# Shaping a nanobody against the cysteine-rich protein CPCC

The target is CPCC, a cysteine-rich protein from Gammaproteobacteria, and the sequence used here may be just one domain of it. The binding site combines short strands, a helical stretch and the loops beside them, offering a mix of acidic side chains, tyrosine rings and exposed backbone.

Target sequence: MFLDMREESRTVECPCCGYICLKSGEYGEICQICYWEYDEEVEFRGTNPSVLNHGLTLIEARNNFDQFGACEERLVQYCLPPEARKEYKHVSET

Starting nanobody: QVQLQESGGGSVQAGGSLKLSCAASGRTSRIAVMGWFRQAPGQDREFVATILLNGNTDYADSVKGRFTISRDNAKNTGYLQMNSLKPEDTAVYYCAAGKPPRYSGDIEYDYWGQGTQVTVSS

Folding the sequences together gives this model.
């Protein structure tokens, strides 16, 4: 039975960048692609500030990712480069 | 709630090599940076090397070309390969883990191991 060669391959969507790149989606898990810290208190529509992300809203983070490739511009240097992101599926690829 | 445990320290003659390991356990999903520091008796703690989740590394000038930091994410373990060791490398080596800086230029290391002794004799 190989079911869990740790199906912990990344199976949870990051709500900021849309990649299926989180292991568990637990509070504070850091997305490798955009550096959003997973915050279960953030509404799906994303208008409330995230305490974990220092007041950033999910809408702001998504806009930053679209523009810079990270949830905040200054974090781009820590994120996976675009070519490495191909290991992960994006929710738009269904 | 991250625990870090170093291993691989010991004694070696100058010119020798050692490989340190740092095993992380607990809520490791909150770690984006892993690093090594060292402290010799009577000295301030000194930065040695750091590695980011994206694989980027940085080294203190005193160890460049001799030390290599690496990470095995599947094992939640970091490594410090130390080659061409000198007596000046004698210290307690600490593993540390944290996140990228938010406002300052310095990484904030929230978690520390207990240290492992490295002794390099001439």
């Amino acid at each position: 039975m190989f079911l869990d060669m740790r199906e912990e391959s990344r199976t949870v969507e990051c709500p900021c960048c849309g990649y299926i790149c989180l292991k568990s989606g637990e509070y504070g898990e850091i997305c490798q692609i955009c550096y959003w810290e997973y915050d279960e208190e953030v509404e799906f529509r994303g208008t409330n500030p995230s305490v974990l992300n220092h007041g950033l809203t999910l809408i702001e983070a998504r806009n930053n990712f679209d523009q810079f490739g990270a949830c905040e511009e200054r974090l781009v240097q820590y994120c996976l480069p675009p070519e490495a992101r191909k290991e992960y599926k994006h929710v738009s690829e269904t | 709630q991250v625990q870090l445990q170093e291993s691989g320290g010991g004694s070696v003659q100058a010119g020798g090599s050692l490989k340190l390991s740092c095993a992380a356990s607990g809520r490791t999903s909150r770690i984006a940076v892993m690093g090594w520091f060292r402290q010799a008796p009577g000295q301030d703690r000194e930065f040695v090397a750091t590695i980011l989740l994206n694989g980027n590394t940085d080294y203190a000038d005193s160890v460049k070309g001799r030390f290599t930091i690496s990470r095995d994410n599947a094992k939640n373990t970091g490594y410090l390969q130390m080659n061409s060791l000198k007596p000046e490398d004698t210290a307690v080596y600490y593993c540390a883990a944290g996140k990228p800086p938010r406002y300052s230029g310095d990484i904030e290391y929230d978690y520390w191991g207990q240290g492992t002794q490295v002794t390099v004799s001439s």

Every structure and binding effect described here comes from computation, with nothing measured at the bench. Residues are numbered sequentially along each chain, without an antibody numbering scheme.

All three of the nanobody's binding loops meet the target in the starting model. In CDR1, Arg27 and Ser29 engage target Glu26. In CDR2, Leu52 and Asn54 rest against target Tyr78. In CDR3, Pro100 touches target Tyr35 and Tyr78, while Lys99 pairs with target Glu37. Each round mutates the running best and is judged against it.

## Round 1: N54R+P100G

Problem: Would N54R+P100G be predicted to bind less well than the starting design?

Solution: Yes, much weaker binding is predicted. Binder Asn54 normally hydrogen-bonds to the backbone of target Gln77 and Tyr78, and binder Pro100 lays its rigid ring against the target's tyrosines. Arginine is far longer than asparagine, and glycine has no ring to offer. The variant cannot be placed reliably on the target, and either mutation could be responsible.

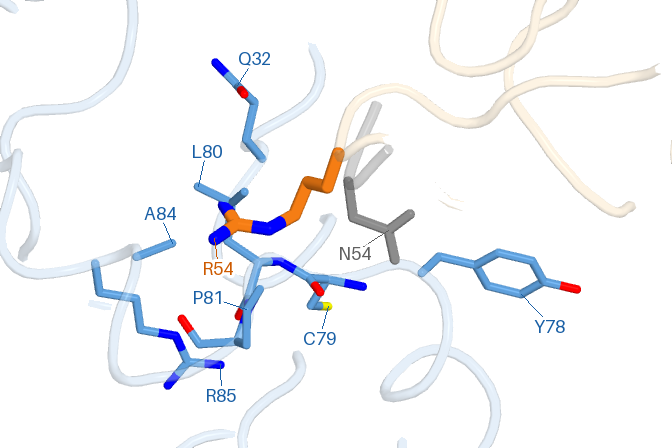
N54R laid onto the earlier pose near target Tyr78, Cys79 and Leu80, with the old side chain gray, the new one orange and target residues blue. Here and below, any dashes link polar atoms that lie close in one sampled model; the text follows the consensus of the predictions, so the two can differ.

## Round 2: R30T

Problem: Is R30T a predicted gain or loss for binding?

Solution: It is a predicted gain. In CDR1, Arg30 only grazes target Tyr27, Gly28 and Ile30, whereas threonine settles against Gly28. A compact side chain may fit this spot more easily than a long, flexible one. R30T becomes the running best.

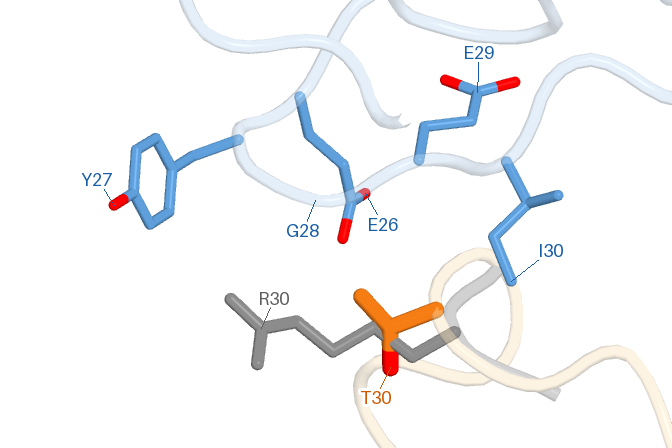
R30T beside target Tyr27, Gly28 and Ile30.

## Round 3: A32R+N54E+P100L

Problem: Had the binder carried A32R+N54E+P100L, would its modelled grip be firmer?

Solution: No, the modelled grip is far looser. Binder Ala32 fits against target Ile30 and Tyr35, where arginine may lack room. Glutamate at binder position 54 cannot donate hydrogen bonds as asparagine does, and leucine removes proline's constraint on CDR3. No dependable pose emerges to distinguish these possibilities.

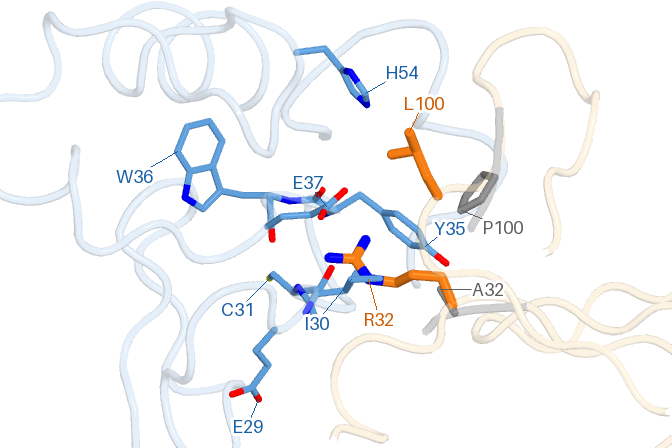
A32R and P100L laid onto the earlier pose near target Ile30, Tyr35 and Glu37.

## Round 4: L53R

Problem: What does L53R do to predicted binding?

Solution: It impairs predicted binding. In CDR2, Leu53 touches only target Gln32. Arginine keeps that contact, reaches target Tyr78, Cys79 and Leu80, and hydrogen-bonds to the Tyr78 backbone. However, the nanobody shifts, breaking the hydrogen bonds from binder Arg27 to target Tyr27 and from binder Ser29 to target Glu26. The cost in CDR1 may outweigh the added contacts.

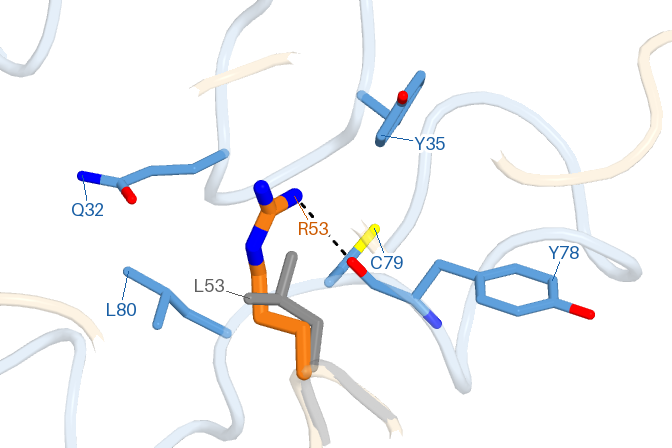
L53R near target Gln32, Tyr78 and Leu80, with the old binder laid onto the new pose.

## Round 5: N54S

Problem: Suppose N54S were introduced. What would happen to computed binding?

Solution: It would probably weaken, the computation says. In the running best, Asn54 hydrogen-bonds to the backbone of target Gln77, Tyr78 and Cys79. Serine is also polar but may be too short to span that stretch, and the variant's position on the target is uncertain.

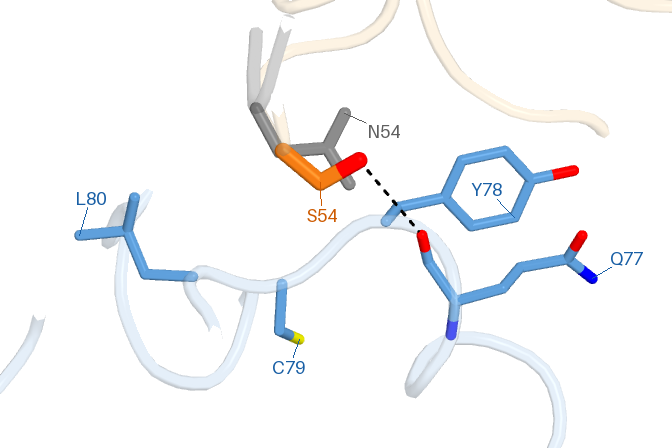
N54S beside target Gln77, Tyr78 and Cys79.

## Round 6: S29V+Y103L

Problem: Might S29V+Y103L be expected to bind more poorly?

Solution: Yes, far poorer binding is expected. Valine lacks the hydroxyl through which binder Ser29 bonds to target Glu26, while Tyr103 in CDR3 only brushes target Arg74. That makes S29V the more obvious suspect, but the tyrosine could support its own loop, and there is no trustworthy pose to inspect.

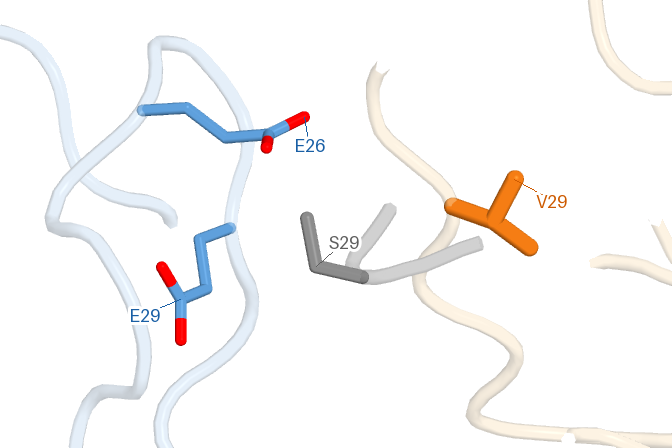
S29V laid onto the earlier pose near target Glu26 and Glu29.

## Round 7: N54I

Problem: Would N54I be expected to bind less well than the running best?

Solution: Yes, weaker binding is expected. Isoleucine lies against target Tyr78, Cys79 and Leu80, but its hydrocarbon side chain cannot reproduce asparagine's hydrogen bonds to the target backbone. The extra packing apparently does not repay that loss.

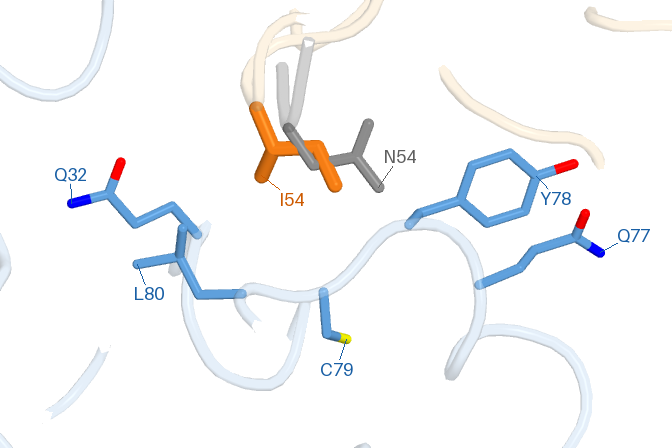
N54I beside target Tyr78, Cys79 and Leu80.

## Round 8: L52K+L53R

Problem: Does L52K+L53R come out as a gain or a loss in predicted binding?

Solution: The prediction points to a loss. Binder Leu52 leans on target Tyr78, and lysine preserves this while adding a hydrogen bond to target Gln77. Binder Arg53 repeats its contacts from round 4. The pose shifts again, and both Arg27 and Ser29 of the binder lose their bonds to target Glu26, which plausibly outweighs the additions in CDR2.

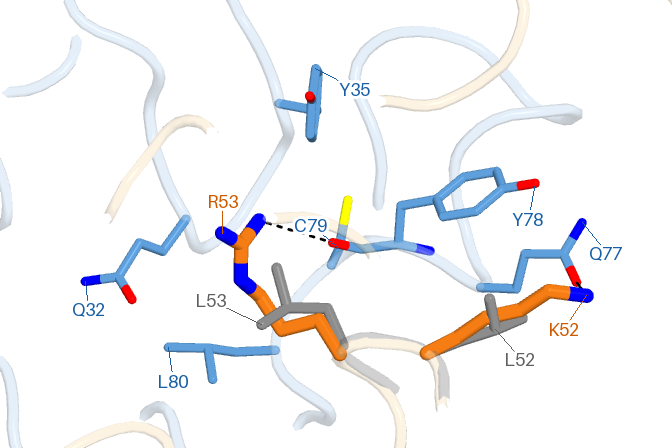
L52K+L53R near target Gln32, Gln77 and Tyr78, with the old binder laid onto the new pose.

## Round 9: L53R+N54S

Problem: With L53R+N54S, would the binder be predicted to hold on more firmly?

Solution: No, it is predicted to hold on far less firmly. Each mutation is unfavorable alone on this background, and together they yield no convincing pose. Arginine may displace the nanobody just as serine weakens its attachment to the backbone around target Tyr78.

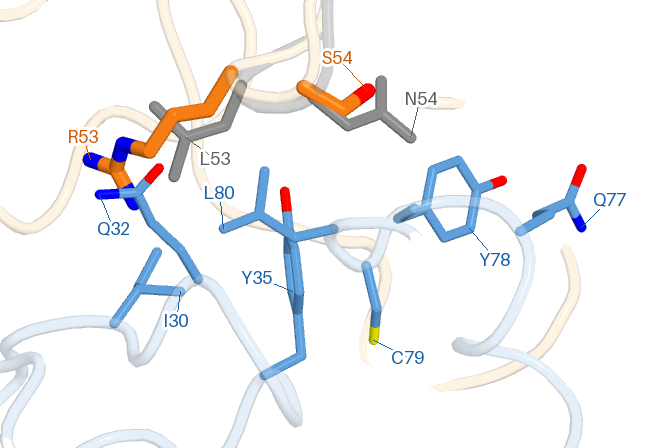
L53R+N54S laid onto the earlier pose near target Gln32, Gln77, Tyr78 and Cys79.

## Round 10: R27Y+L52G

Problem: How does R27Y+L52G affect modelled binding?

Solution: It impairs modelled binding. The binder's new tyrosine still hydrogen-bonds to the backbone of target Tyr27 but, being neutral, forfeits the salt bridge to target Glu26. Glycine at binder position 52 gives up leucine's contact with target Tyr78. Either loss could matter, even though binder Pro100 gains contact with target Leu75.

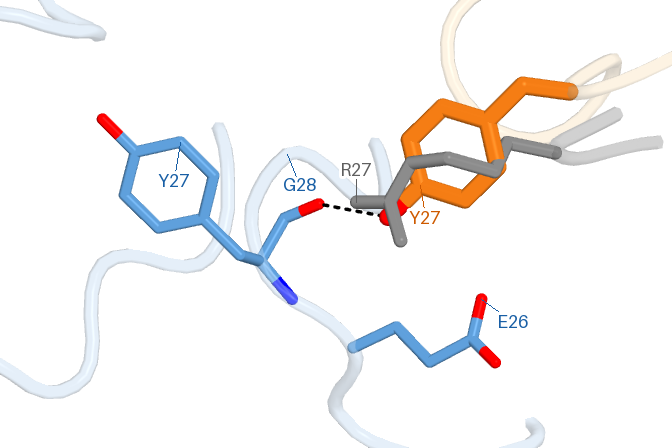
R27Y beside target Glu26, Tyr27 and Gly28.

## Round 11: P100W+R102Y+S104D

Problem: Suppose CDR3 took on P100W+R102Y+S104D. What would be expected of binding?

Solution: It would be expected to weaken sharply. Before the change, binder Pro100 sits against target Tyr35 and Tyr78, binder Arg102 contacts target His54 and Arg74, and binder Ser104 has no lasting partner. Tryptophan may be too bulky, and making the loop more negative may suit an acidic target poorly. Without a reliable pose, both ideas remain guesses.

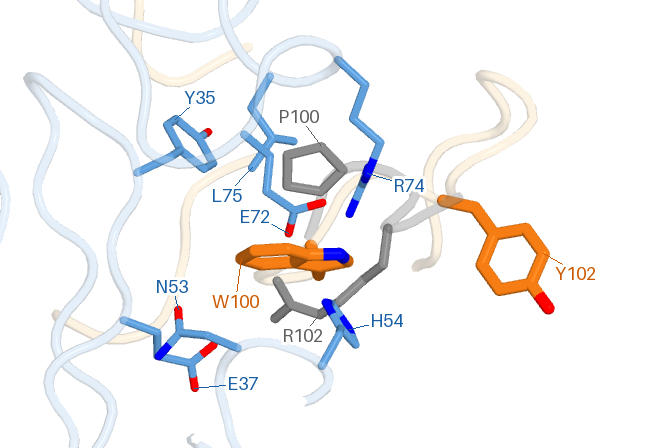
P100W and R102Y near target Tyr35, His54 and Arg74.

## Round 12: L53I+N54V

Problem: Should we expect poorer binding from L53I+N54V?

Solution: Yes, poorer binding is expected. Isoleucine reshapes the side chain facing target Gln32, and valine removes the amide that bonds to the target backbone. The model does not settle on a clear placement. Losing the amide is an explanation consistent with rounds 5 and 7, though L53I may contribute.

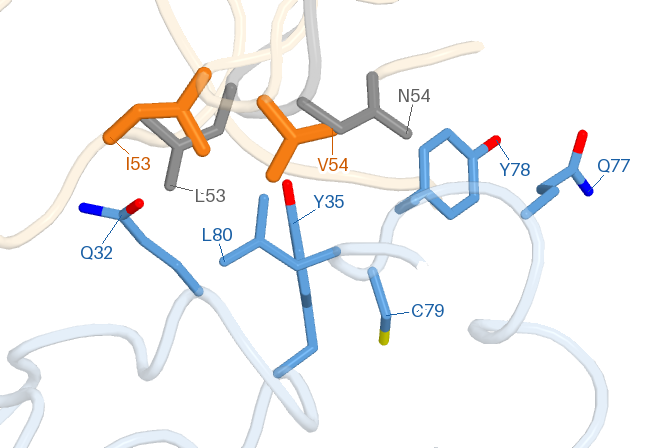
L53I+N54V near target Gln32, Gln77 and Tyr78.

## Round 13: S29D+T30R+L53R

Problem: Had the binder carried S29D+T30R+L53R, would its predicted hold be firmer?

Solution: Yes, a firmer hold is predicted. Binder Asp29 gives up serine's bond to target Glu26 but rests against target Glu29 and Ile30, hydrogen-bonding to the Ile30 backbone. Binder position 30 returns to arginine, which only skims the target. Binder Arg53 again extends from target Gln32 across Tyr78, Cys79 and Leu80.

The pose shifts, bringing binder Ala32 and Val33 onto target Tyr78, while binder Arg27 and Asn54 lose side-chain hydrogen bonds to the target backbone. Since L53R alone is unfavorable, the CDR1 changes probably help accommodate it, although neither is tested separately. This variant becomes the running best, undoing R30T.

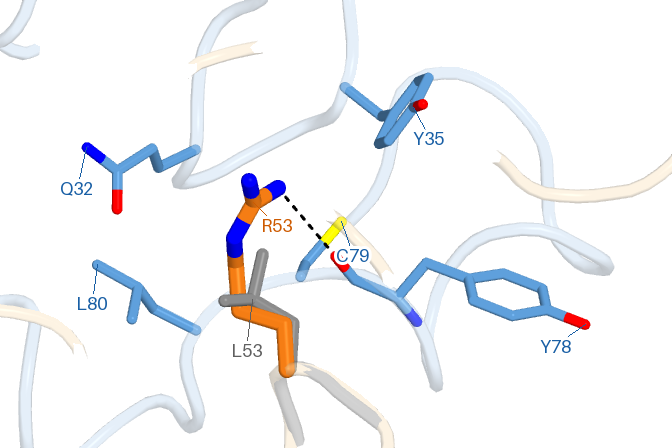
L53R among target Gln32, Tyr78, Cys79 and Leu80, with the old binder laid onto the new pose.

## Round 14: R27L

Problem: Is R27L a gain or a loss for computed binding?

Solution: It is a computed loss. Binder Arg27 still forms a salt bridge with target Glu26, whereas leucine finds no stable partner. Binder Asp29 also rearranges, gaining bonds to target Arg10 and Gln32 but leaving the Ile30 backbone and sitting near the like charge of target Glu29. The Arg27 salt bridge may therefore help position CDR1.

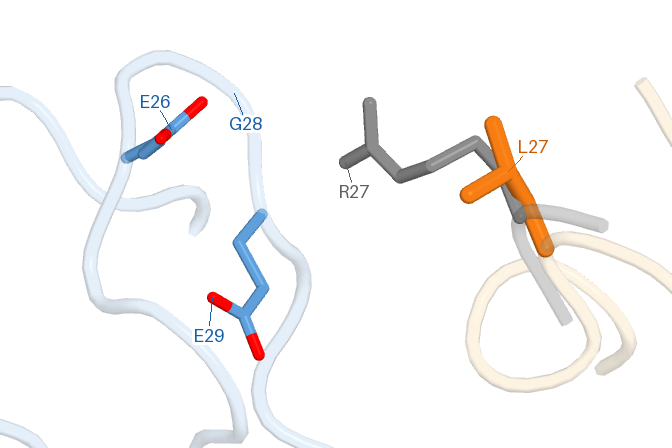
R27L beside target Glu26, Gly28 and Glu29.

## Round 15: L52K+P101S

Problem: Would L52K+P101S give the binder a firmer modelled grip?

Solution: Yes, the modelled grip is firmer. Binder Lys52 retains leucine's packing against target Gln77 and Tyr78 and adds a hydrogen bond to Gln77, as suits a hydrocarbon stem with a polar tip. In CDR3, Ser101 loses the backbone hydrogen bond that proline makes to target Arg74. Nearby, binder Lys99 gains contact with target Ile30 and binder Pro100 leaves target Leu75. Lysine offers the simpler explanation, but the credit cannot be divided. Both mutations join the running best.

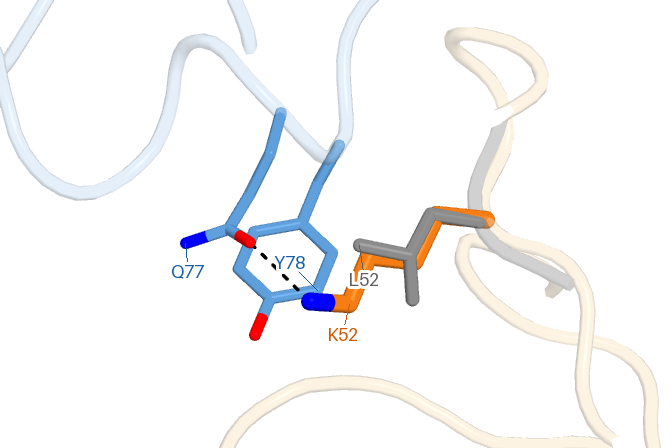
L52K beside target Gln77 and Tyr78.

## Round 16: D29N+R30G

Problem: What does D29N+R30G do to predicted binding?

Solution: It weakens predicted binding. Binder Asn29 keeps the hydrogen bond to the target Ile30 backbone and adds one to target Arg10, but loses aspartate's packing. Binder Gly30, like arginine, hardly meets the target. Elsewhere, binder Asn54 loses its backbone bond to target Cys79, and binder Lys99 leaves target Ile30. Reduced packing or a floppier CDR1 could be to blame.

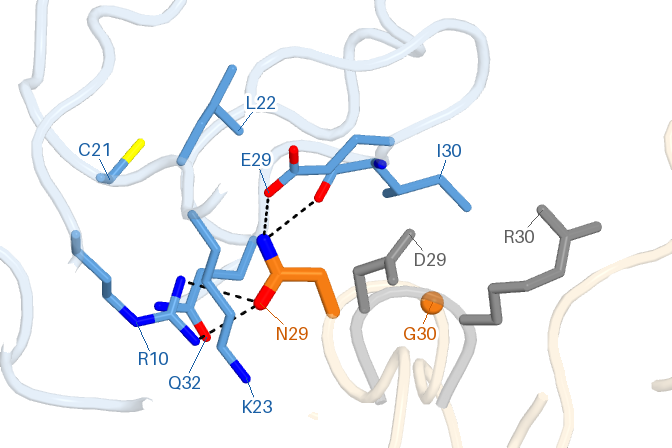
D29N+R30G near target Arg10, Glu29 and Ile30.

## Round 17: D29S+N54M

Problem: Suppose D29S+N54M were introduced. How would predicted binding respond?

Solution: Predicted binding would weaken. Binder Met54 preserves the backbone-to-backbone bonds with target Gln77 and Cys79 and extends its packing to target Val76, Leu80, Pro81 and Pro82. Binder Ser29 holds on to target Ile30 but loses target Glu29. These contacts do not readily explain the decline.

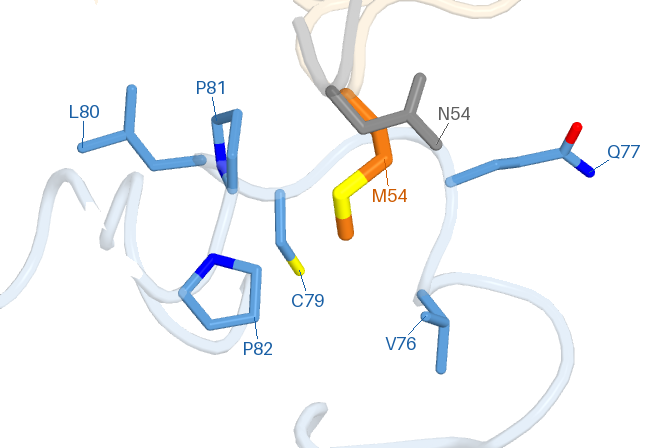
N54M near target Val76, Gln77, Leu80 and Pro81.

## The final design

The overall best is the round 15 design, which differs from the start by S29D+L52K+L53R+P101S. It is predicted to bind far better than the starting nanobody, and its interface is modelled with confidence.

Final sequence: QVQLQESGGGSVQAGGSLKLSCAASGRTDRIAVMGWFRQAPGQDREFVATIKRNGNTDYADSVKGRFTISRDNAKNTGYLQMNSLKPEDTAVYYCAAGKPSRYSGDIEYDYWGQGTQVTVSS

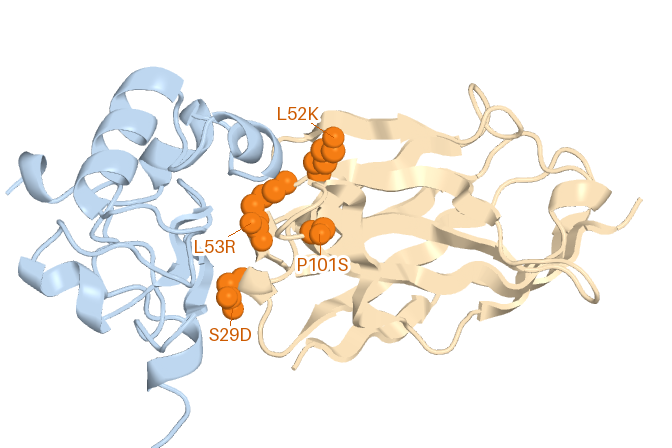
The whole final complex, with the target pale blue, the binder pale orange and the side chains that differ from the start as orange spheres.

## What this target wants

The predictions favor a binder that surrounds target Tyr78. Compact nonpolar side chains at binder Ala32, Val33 and Pro100 pack against it, alongside the longer Lys52 and Arg53, which also hydrogen-bond to target Gln77 and the Tyr78 backbone, respectively. Context matters for this basic pair: it appears in improved designs with binder Asp29 and Arg30, but fares worse with Ser29 and Thr30.

In CDR1, the predictions favor a positive charge at position 27 to meet target Glu26, and aspartate at position 29 against target Glu29 and Ile30. In CDR2, they favor keeping Asn54 beside the backbone of target Gln77 to Cys79, since every variant replacing it does worse. In CDR3, they support retaining Pro100 and Arg102, the latter against target His54, although these are only ever changed alongside other mutations.

The predictions argue against removing the charge at binder position 27, putting a hydrophobic residue at position 54, and accepting new CDR2 contacts without checking what they cost CDR1.